Biochemist: The target is a nuclear transport factor 2 family protein from an unclassified Arenibacter, and the binder is a nanobody.

Target: MKSRVDAFHMADTTLNSDGVVDLLWPEFIMLADGNYIAYDNVREGTKAFMASLESFDSEWKNVRIIPIGNNHAISSFIFTDSLVAKDGTISQSQGPNTFVWEKRDGIWKVIYGDVDHYPME

Starting binder: DVQLVESGGGLVQAGGSLRLSCAASGFTISDVYVYWGRQAPGKGREWVSGIGAKTDKPAYASSVKGRFTISRDNAKNTLYLQMNNLKPEDTALYYCVKLPGSGGRISRASFFSRYWGQGTQVTVSS

Backbone model:
């Protein structure tokens, strides 16, 4: 389970949009900054986001993984994101992230996410 | 009301050129991140080219760099895409995309709530 959380972080910071999407079950729903976002929009939005970037640095602090029976787990952390777009735009944000993971046929993927982004102090 | 109206598409032979326009209304095009995307038949949406709201610097996907040129006319509130040396793989519905918010800022979440127009079709024959 920790290795899948680490794989998600690696896919993010290497701008591997296919790697991120491969960590999601097709039923995935994300509550992002107060809005429910369906799997298709997360998939296509992640691809566009990463295509627009030169670099994406994300630090995850206070990572917690809480098993819930044999086939589910919760991961939570506080992220700090720094990005540089290909057009020179620089943006920074931080916030909480929670994922709910489900194991199907021995494979762990995310079924639900909750994330908020707020500016750095 | 936010509107993005794309135009300038058409049928063109390989090696040809087209100039696309995206007329924006309901917001100031220089205040937000706006970019060109495309969707080929049966494919997902692809980021093609953007221009920094504050930097005025263009950026391109590797597949179009050197052939496409993005520009913005703030007085006309319009985004342009000059497409040269067109290839059959450039065949797609081209649309401009507005991110939410202001100040030209980008976040992962801003790409989940994108607004885009109806698009303009570009068909490149071999």
């Amino acid at each position: 389970m920790k290795s899948r959380v680490d794989a998600f972080h690696m896919a993010d910071t290497t701008l591997n949009s296919d790697g991120v999407v491969d960590l999601l079950w097709p039923e995935f729903i994300m509550l992002a900054d107060g809005n429910y976002i369906a799997y298709d929009n997360v998939r296509e939005g992640t691809k566009a986001f990463m295509a627009s970037l030169e670099s994406f640095d994300s630090e995850w602090k206070n990572v917690r993984i809480i098993p819930i029976g044999n086939n589910h787990a919760i991961s939570s952390f506080i992220f700090t994101d720094s990005l540089v777009a290909k057009d020179g735009t620089i943006s920074q944000s931080q916030g909480p992230n929670t994922f709910v993971w489900e194991k199907r046929d021995g494979i762990w993927k995310v079924i639900y996410g909750d994330v908020d982004h707020y500016p750095m102090e | 009301d936010v509107q993005l109206v794309e135009s300038g598409g058409g049928l063109v032979q390989a090696g040809g050129s087209l100039r696309l326009s995206c007329a924006a209304s309901g917001f100031t095009i220089s205040d937000v991140y706006v970019y060109w995307g495309r969707q080929a038949p049966g494919k997902g949406r692809e980021w093609v080219s953007g221009i920094g709201a504050k930097t005025d610097k263009p950026a391109y996907a590797s597949s179009v760099k050197g052939r496409f040129t993005i520009s913005r006319d703030n007085a006309k509130n319009t985004l342009y895409l000059q497409m040269n040396n067109l290839k059959p793989e450039d065949t797609a519905l081209y649309y401009c995309v507005k991110l939410p918010g202001s100040g030209g800022r980008i976040s992962r979440a801003s790409f989940f709530s994108r607004y885009w127009g109806q698009g303009t079709q570009v068909t490149v024959s071999s």

Numbering runs sequentially along each chain, with no antibody scheme. Where is the site?

Structural biologist: It covers the target helix around E44 to S52, neighbouring strands, and the loop bearing K86 and D87. All structures and binding effects here are computed predictions, not measurements.

Biochemist: What's the likely effect of G52N+S110N+F112W in the binder?

Structural biologist: A predicted gain in binding. In CDR2, N52 hydrogen-bonds to target D87 and T89, which glycine only grazes. In CDR3, W112 keeps phenylalanine's packing on target M30, I37, V42 and G45, reaches A32, and hydrogen-bonds to T46. N110 makes no lasting contact. Positions 52 and 112 plausibly share the credit, outweighing lost bonds from binder Y33 and T55 to target D87. This becomes the working design.

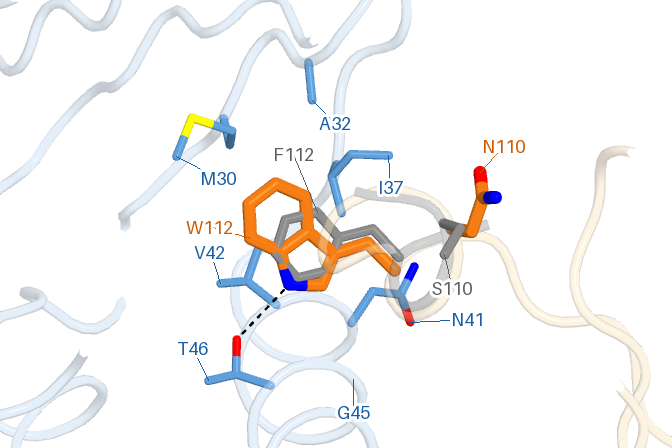
F112W and S110N near target M30, I37, V42 and T46, with old side chains gray, new ones orange and target residues blue. These views use one predicted model apiece and draw its polar contacts as dashes; some don't hold up in repeat predictions, and the text doesn't count them.

Biochemist: Would P58T+S107T likely compromise the hold on the target?

Structural biologist: Unlikely; the hold is predicted to stay the same. CDR2 position 58 only skims target K86 and D87 either way. In CDR3, T107 rests against target H117, where serine brushes F49, without net benefit. Neither mutation is kept.

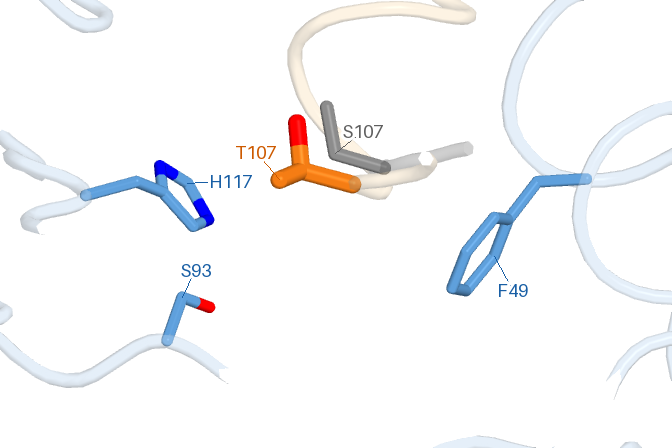
S107T with target F49, S93 and H117.

Biochemist: If you tried G104D+R114A, what would you anticipate?

Structural biologist: A predicted improvement, though the contacts don't readily explain it. CDR3 position 104 has no stable contact before or after, and A114 gives up arginine's packing on target E44. Elsewhere, binder R45 settles against target E44, and binder Y35 against target A48. Both mutations join the working design.

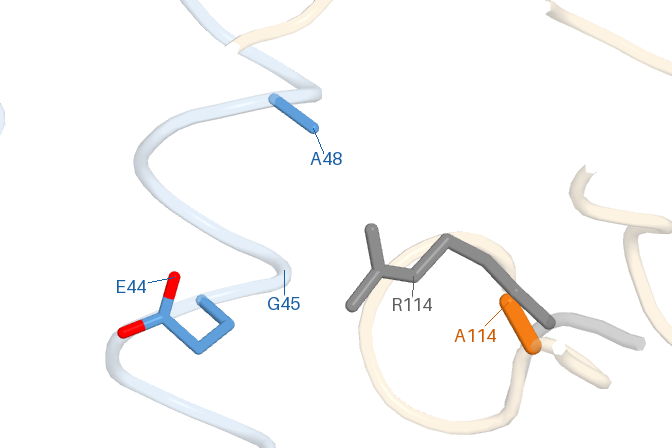
R114A with target E44, G45 and A48.

Biochemist: Is F111I+S113Y favourable or unfavourable?

Structural biologist: Strongly unfavourable in the prediction, with no reliable binding arrangement to inspect. In the working design, CDR3's F111 lies on target G45, A48 and F49, while S113 just grazes target I37. Branched isoleucine may cover that helix less well than a ring, but the added tyrosine could also contribute.

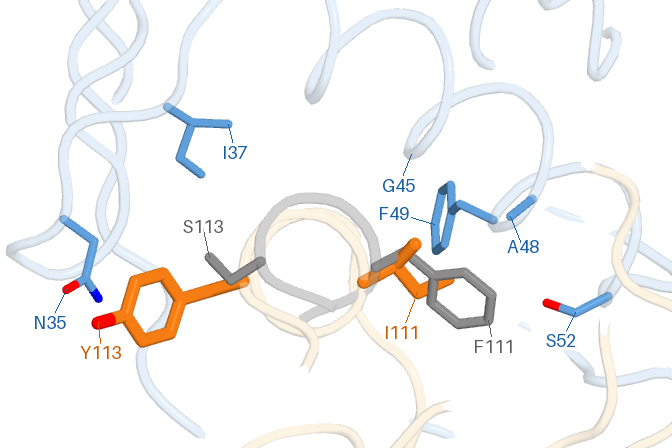
F111I and S113Y with target I37, G45, A48 and F49.

Biochemist: What's the likely effect of S107T+R108K+F111N?

Structural biologist: A loss in binding is expected. T107 again meets target H117, and K108 preserves arginine's salt bridge to target D12 and packing on F49. Smaller, polar N111 still touches target G45 and F49 but loses A48. I suspect the missing ring, though it isn't tested alone.

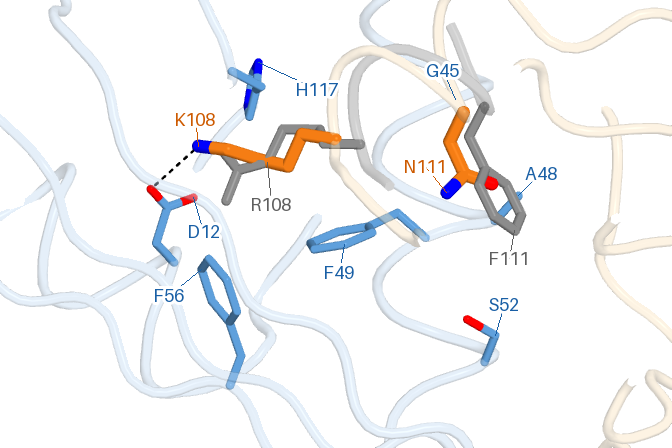
F111N and R108K with target D12, G45, A48 and F49.

Biochemist: Would R108D+W112F likely weaken the hold?

Structural biologist: Yes, severely, according to the prediction. D108 still touches target F49, but replaces the salt bridge with a negative charge that target D12 would be expected to repel. F112 loses target A32 and, lacking tryptophan's ring NH, the hydrogen bond to T46.

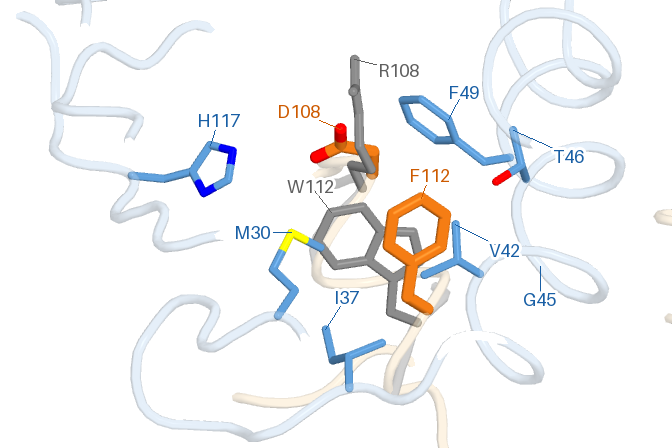
W112F and R108D with target M30, I37, T46 and F49.

Biochemist: What would you anticipate from Y35L+R108F?

Structural biologist: A steep predicted decline. In CDR1, L35 loses tyrosine's contact with target A48. F108 finds target T46, M50 and F56, but offers D12 no polar partner. The binder shifts, and its N52 and W112 both lose contacts, so the new hydrophobic packing apparently cannot compensate.

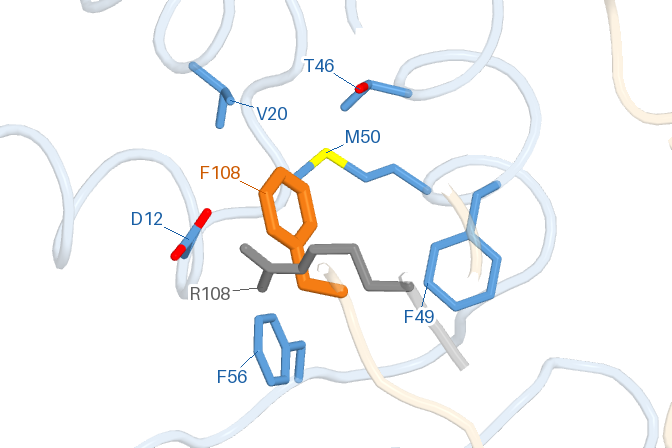
R108F with target D12, T46, M50 and F56.

Biochemist: Is R105T favourable or unfavourable?

Structural biologist: Neither; it looks neutral in the model. This CDR3 arginine leans on target P119, while threonine merely brushes target S91. Neither the charge nor the P119 contact seems to matter much. The working design keeps R105.

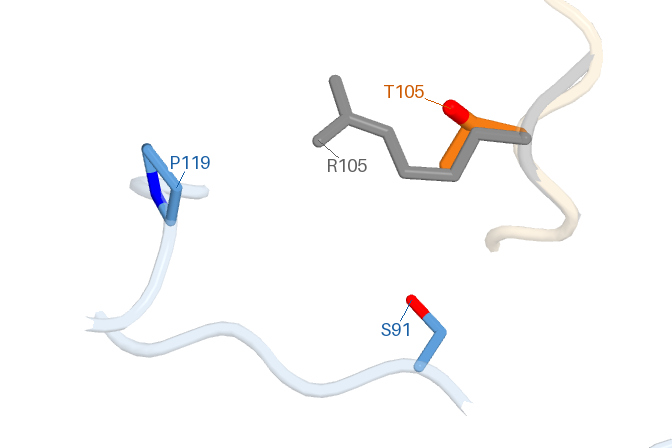
R105T with target S91 and P119.

Biochemist: What's the likely effect of N52S+A109L+W112F?

Structural biologist: The predicted effect is weaker binding. S52 stays against target D87 but loses the hydrogen bond to T89, and F112 again forfeits target A32 and the bond to T46. In CDR3, L109 packs against target A32 and H117, which alanine only skims, but that apparently doesn't offset the losses.

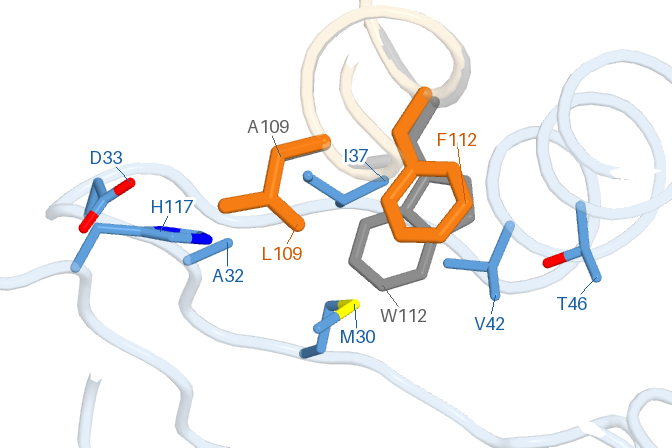
W112F and A109L with target A32, I37, T46 and H117.

Biochemist: Would I106V+R108Y+A109P likely compromise the hold?

Structural biologist: Yes, a large loss is predicted. The binder sits differently: V106 meets target T89 where isoleucine meets F49, Y108 leaves target D12 to hydrogen-bond with D33, and P109 lands on target F56, D81 and L83. Proline restricts the backbone and may reshape CDR3, though its effect isn't isolated.

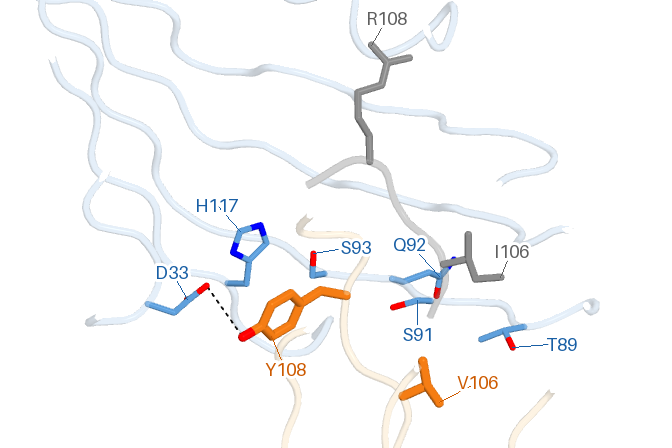
I106V and R108Y with target D33, T89 and H117, the old binder laid onto the new pose.

Biochemist: If you tried R105K+R108E+F111Q, what would you expect?

Structural biologist: A sharp predicted decline, with no trustworthy model of the complex. R105K conserves charge, but R108E makes target D12's salt-bridge partner acidic, and F111Q removes the ring from target G45, A48 and F49. Those two are my suspects, judging only from the old contacts.

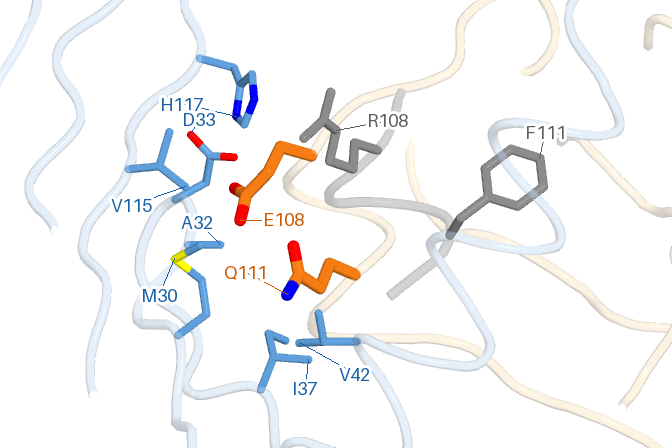
F111Q and R108E with target M30, D33, I37 and H117, the mutant laid onto the earlier design's pose.

Biochemist: Is R108W+A109N favourable or unfavourable?

Structural biologist: Very unfavourable, by prediction. W108 trades the salt bridge for a hydrogen bond to target D12 and packs on V20, T46 and F56, while N109 meets target V115 and H117. But binder Y35 and F111 lose target A48, and binder W112 loses target A32. The extra bulk may unseat these neighbours.

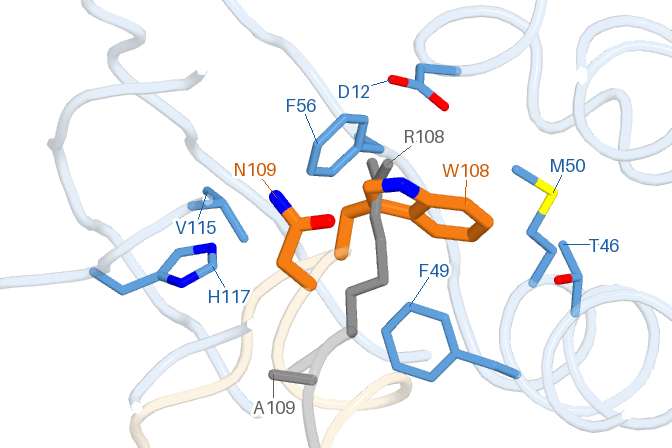
R108W and A109N with target D12, T46, F56, V115 and H117.

Biochemist: What's the likely effect of Y35D+N52L?

Structural biologist: A large computed loss. D35 gives up target A48, and L52 touches target D87 but has no polar side-chain group to bond with T89. The binder's framework W47 also leaves target A48 and A51, suggesting a looser seat on the helix.

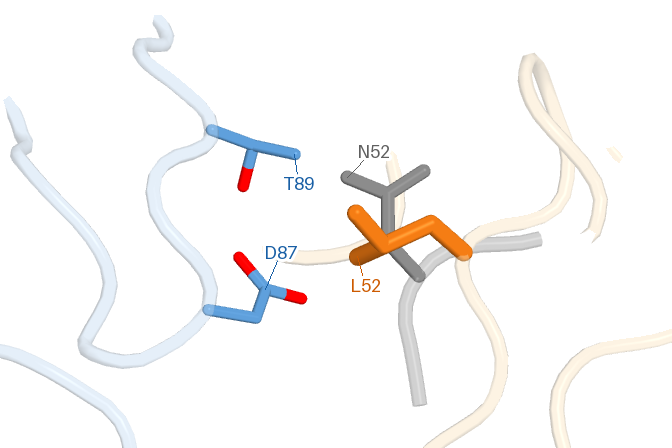
N52L with target D87 and T89.

Biochemist: Would S107T alone likely compromise the hold?

Structural biologist: Unlikely; the hold is predicted to tighten. Where serine grazes target F49, threonine, with its extra methyl, packs on target H117. Binder I106 gains target L83 and a backbone hydrogen bond to S91, and binder R108 reaches target F56, suggesting a better-seated loop. The earlier mutants containing T107 carry other mutations that may mask this benefit. It joins the working design.

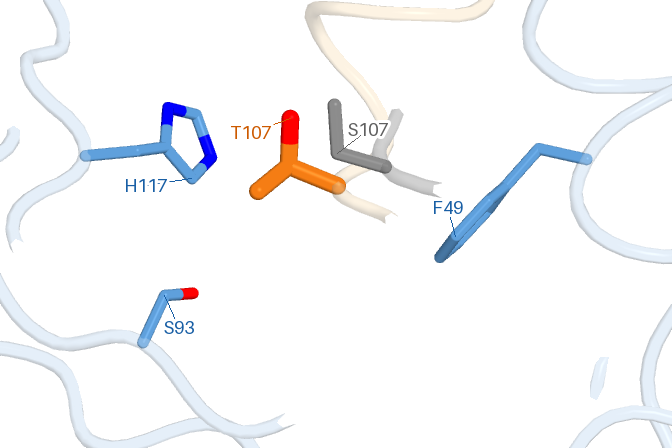
S107T with target F49, S93 and H117.

Biochemist: What would you anticipate from N52R+G103N?

Structural biologist: A predicted decline. R52 keeps the hydrogen bond to target T89 but loses asparagine's backbone-mediated bonds with D87. CDR3 position 103 makes no lasting contact either way, yet binder I106 loses target L83, T89 and S91. Replacing a flexible glycine might disturb that loop, so arginine may not be solely responsible.

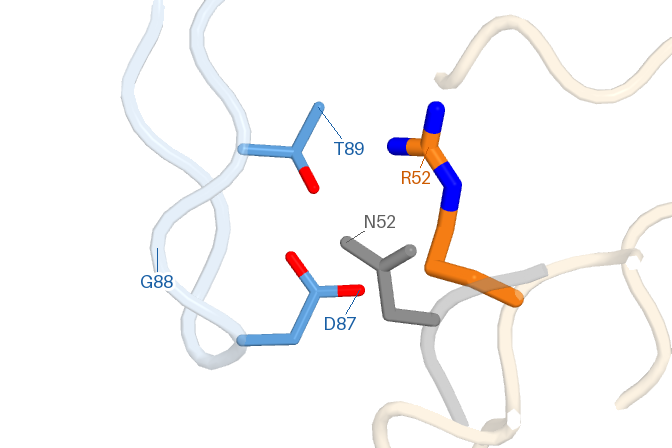
N52R with target D87, G88 and T89.

Biochemist: Is K57H+R108Y favourable or unfavourable?

Structural biologist: Neither; it is predicted to be neutral. In CDR2, H57 lies against target D87 as lysine does. Y108 hydrogen-bonds to target D12, retains F49 and F56, and adds T46. So the salt bridge seems replaceable here, and tyrosine alone probably doesn't explain the earlier loss alongside I106V+A109P. Neither mutation is kept.

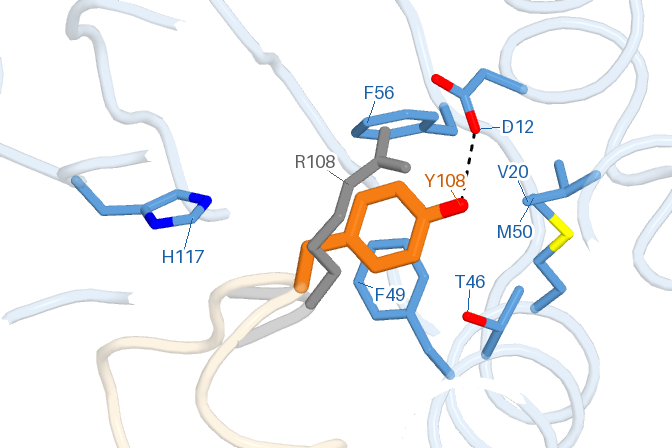
R108Y with target D12, T46, F49 and F56.

Biochemist: What's the likely effect of N52R+A59Y+S113Y?

Structural biologist: Much weaker binding is predicted. R52 forms a salt bridge with target D87, but again loses the backbone-mediated bonds. In CDR2, Y59 loses alanine's contact with target K86, while Y113 gains hydrogen bonds to target A32 and N35. Binder W47 comes off target A48, and binder K57 off target D87. These larger side chains may prevent a close fit despite their new bonds.

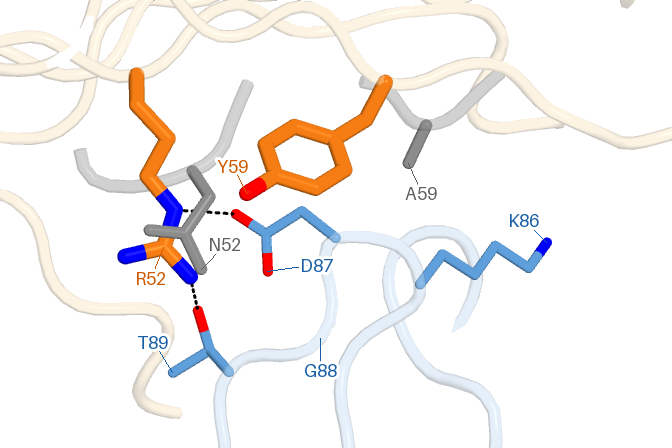
N52R and A59Y with target K86, D87 and T89.

Biochemist: Would N52H+K57H+F111Y likely compromise the hold?

Structural biologist: Unlikely; it is expected to stay the same. H52 keeps a backbone hydrogen bond to target D87 and touches T89 without bonding to it. H57 still meets target D87. Y111 preserves the ring's packing on target G45, A48 and F49 and hydrogen-bonds to target S52. These look like even trades, and the working design stands.

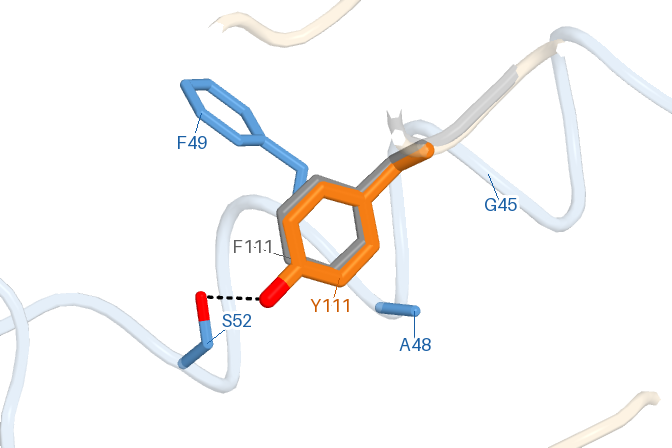
F111Y with target G45, A48, F49 and S52.

Biochemist: Which design comes out best overall?

Structural biologist: The one carrying G52N+G104D+S107T+S110N+F112W+R114A. It is predicted to bind far better than the start, with a confidently modelled interface.

Final binder: DVQLVESGGGLVQAGGSLRLSCAASGFTISDVYVYWGRQAPGKGREWVSGINAKTDKPAYASSVKGRFTISRDNAKNTLYLQMNNLKPEDTALYYCVKLPGSGDRITRANFWSAYWGQGTQVTVSS

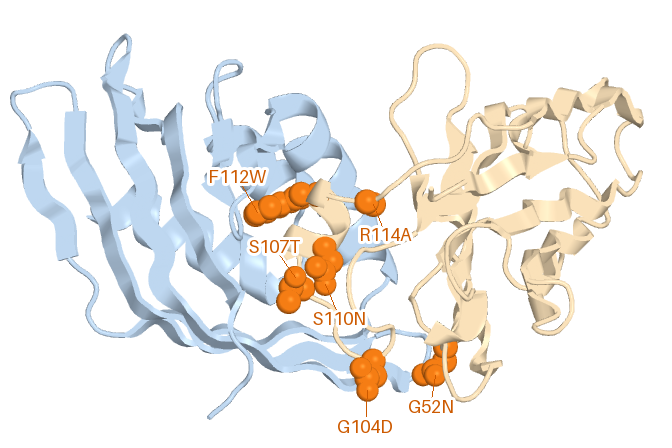
The final complex, with the target pale blue, the binder pale orange, and side chains that differ from the start as orange spheres.

Biochemist: What does this target want from a binder?

Structural biologist: The predictions favour aromatic cover for its helix and adjoining strands: phenylalanine or tyrosine at binder 111 over target G45, A48 and F49, tryptophan at binder 112 between target M30, I37 and T46, and binder Y35 and W47 against target A48.

At binder 108 they favour arginine, with tyrosine tolerated in one setting; both can bond to target D12 while packing on F49 and F56. Beside it, binder T107 rests on target H117, and binder I106 on target F49, L83 and T89. The target's D87 loop suits asparagine or histidine at binder 52, with a small alanine at 59.

They disfavour acidic residues, phenylalanine or tryptophan at binder 108, losing the ring at 35 or 111, shrinking W112, and serine, leucine or arginine at 52. Those warnings all come from combined mutations, so each position's share remains an inference.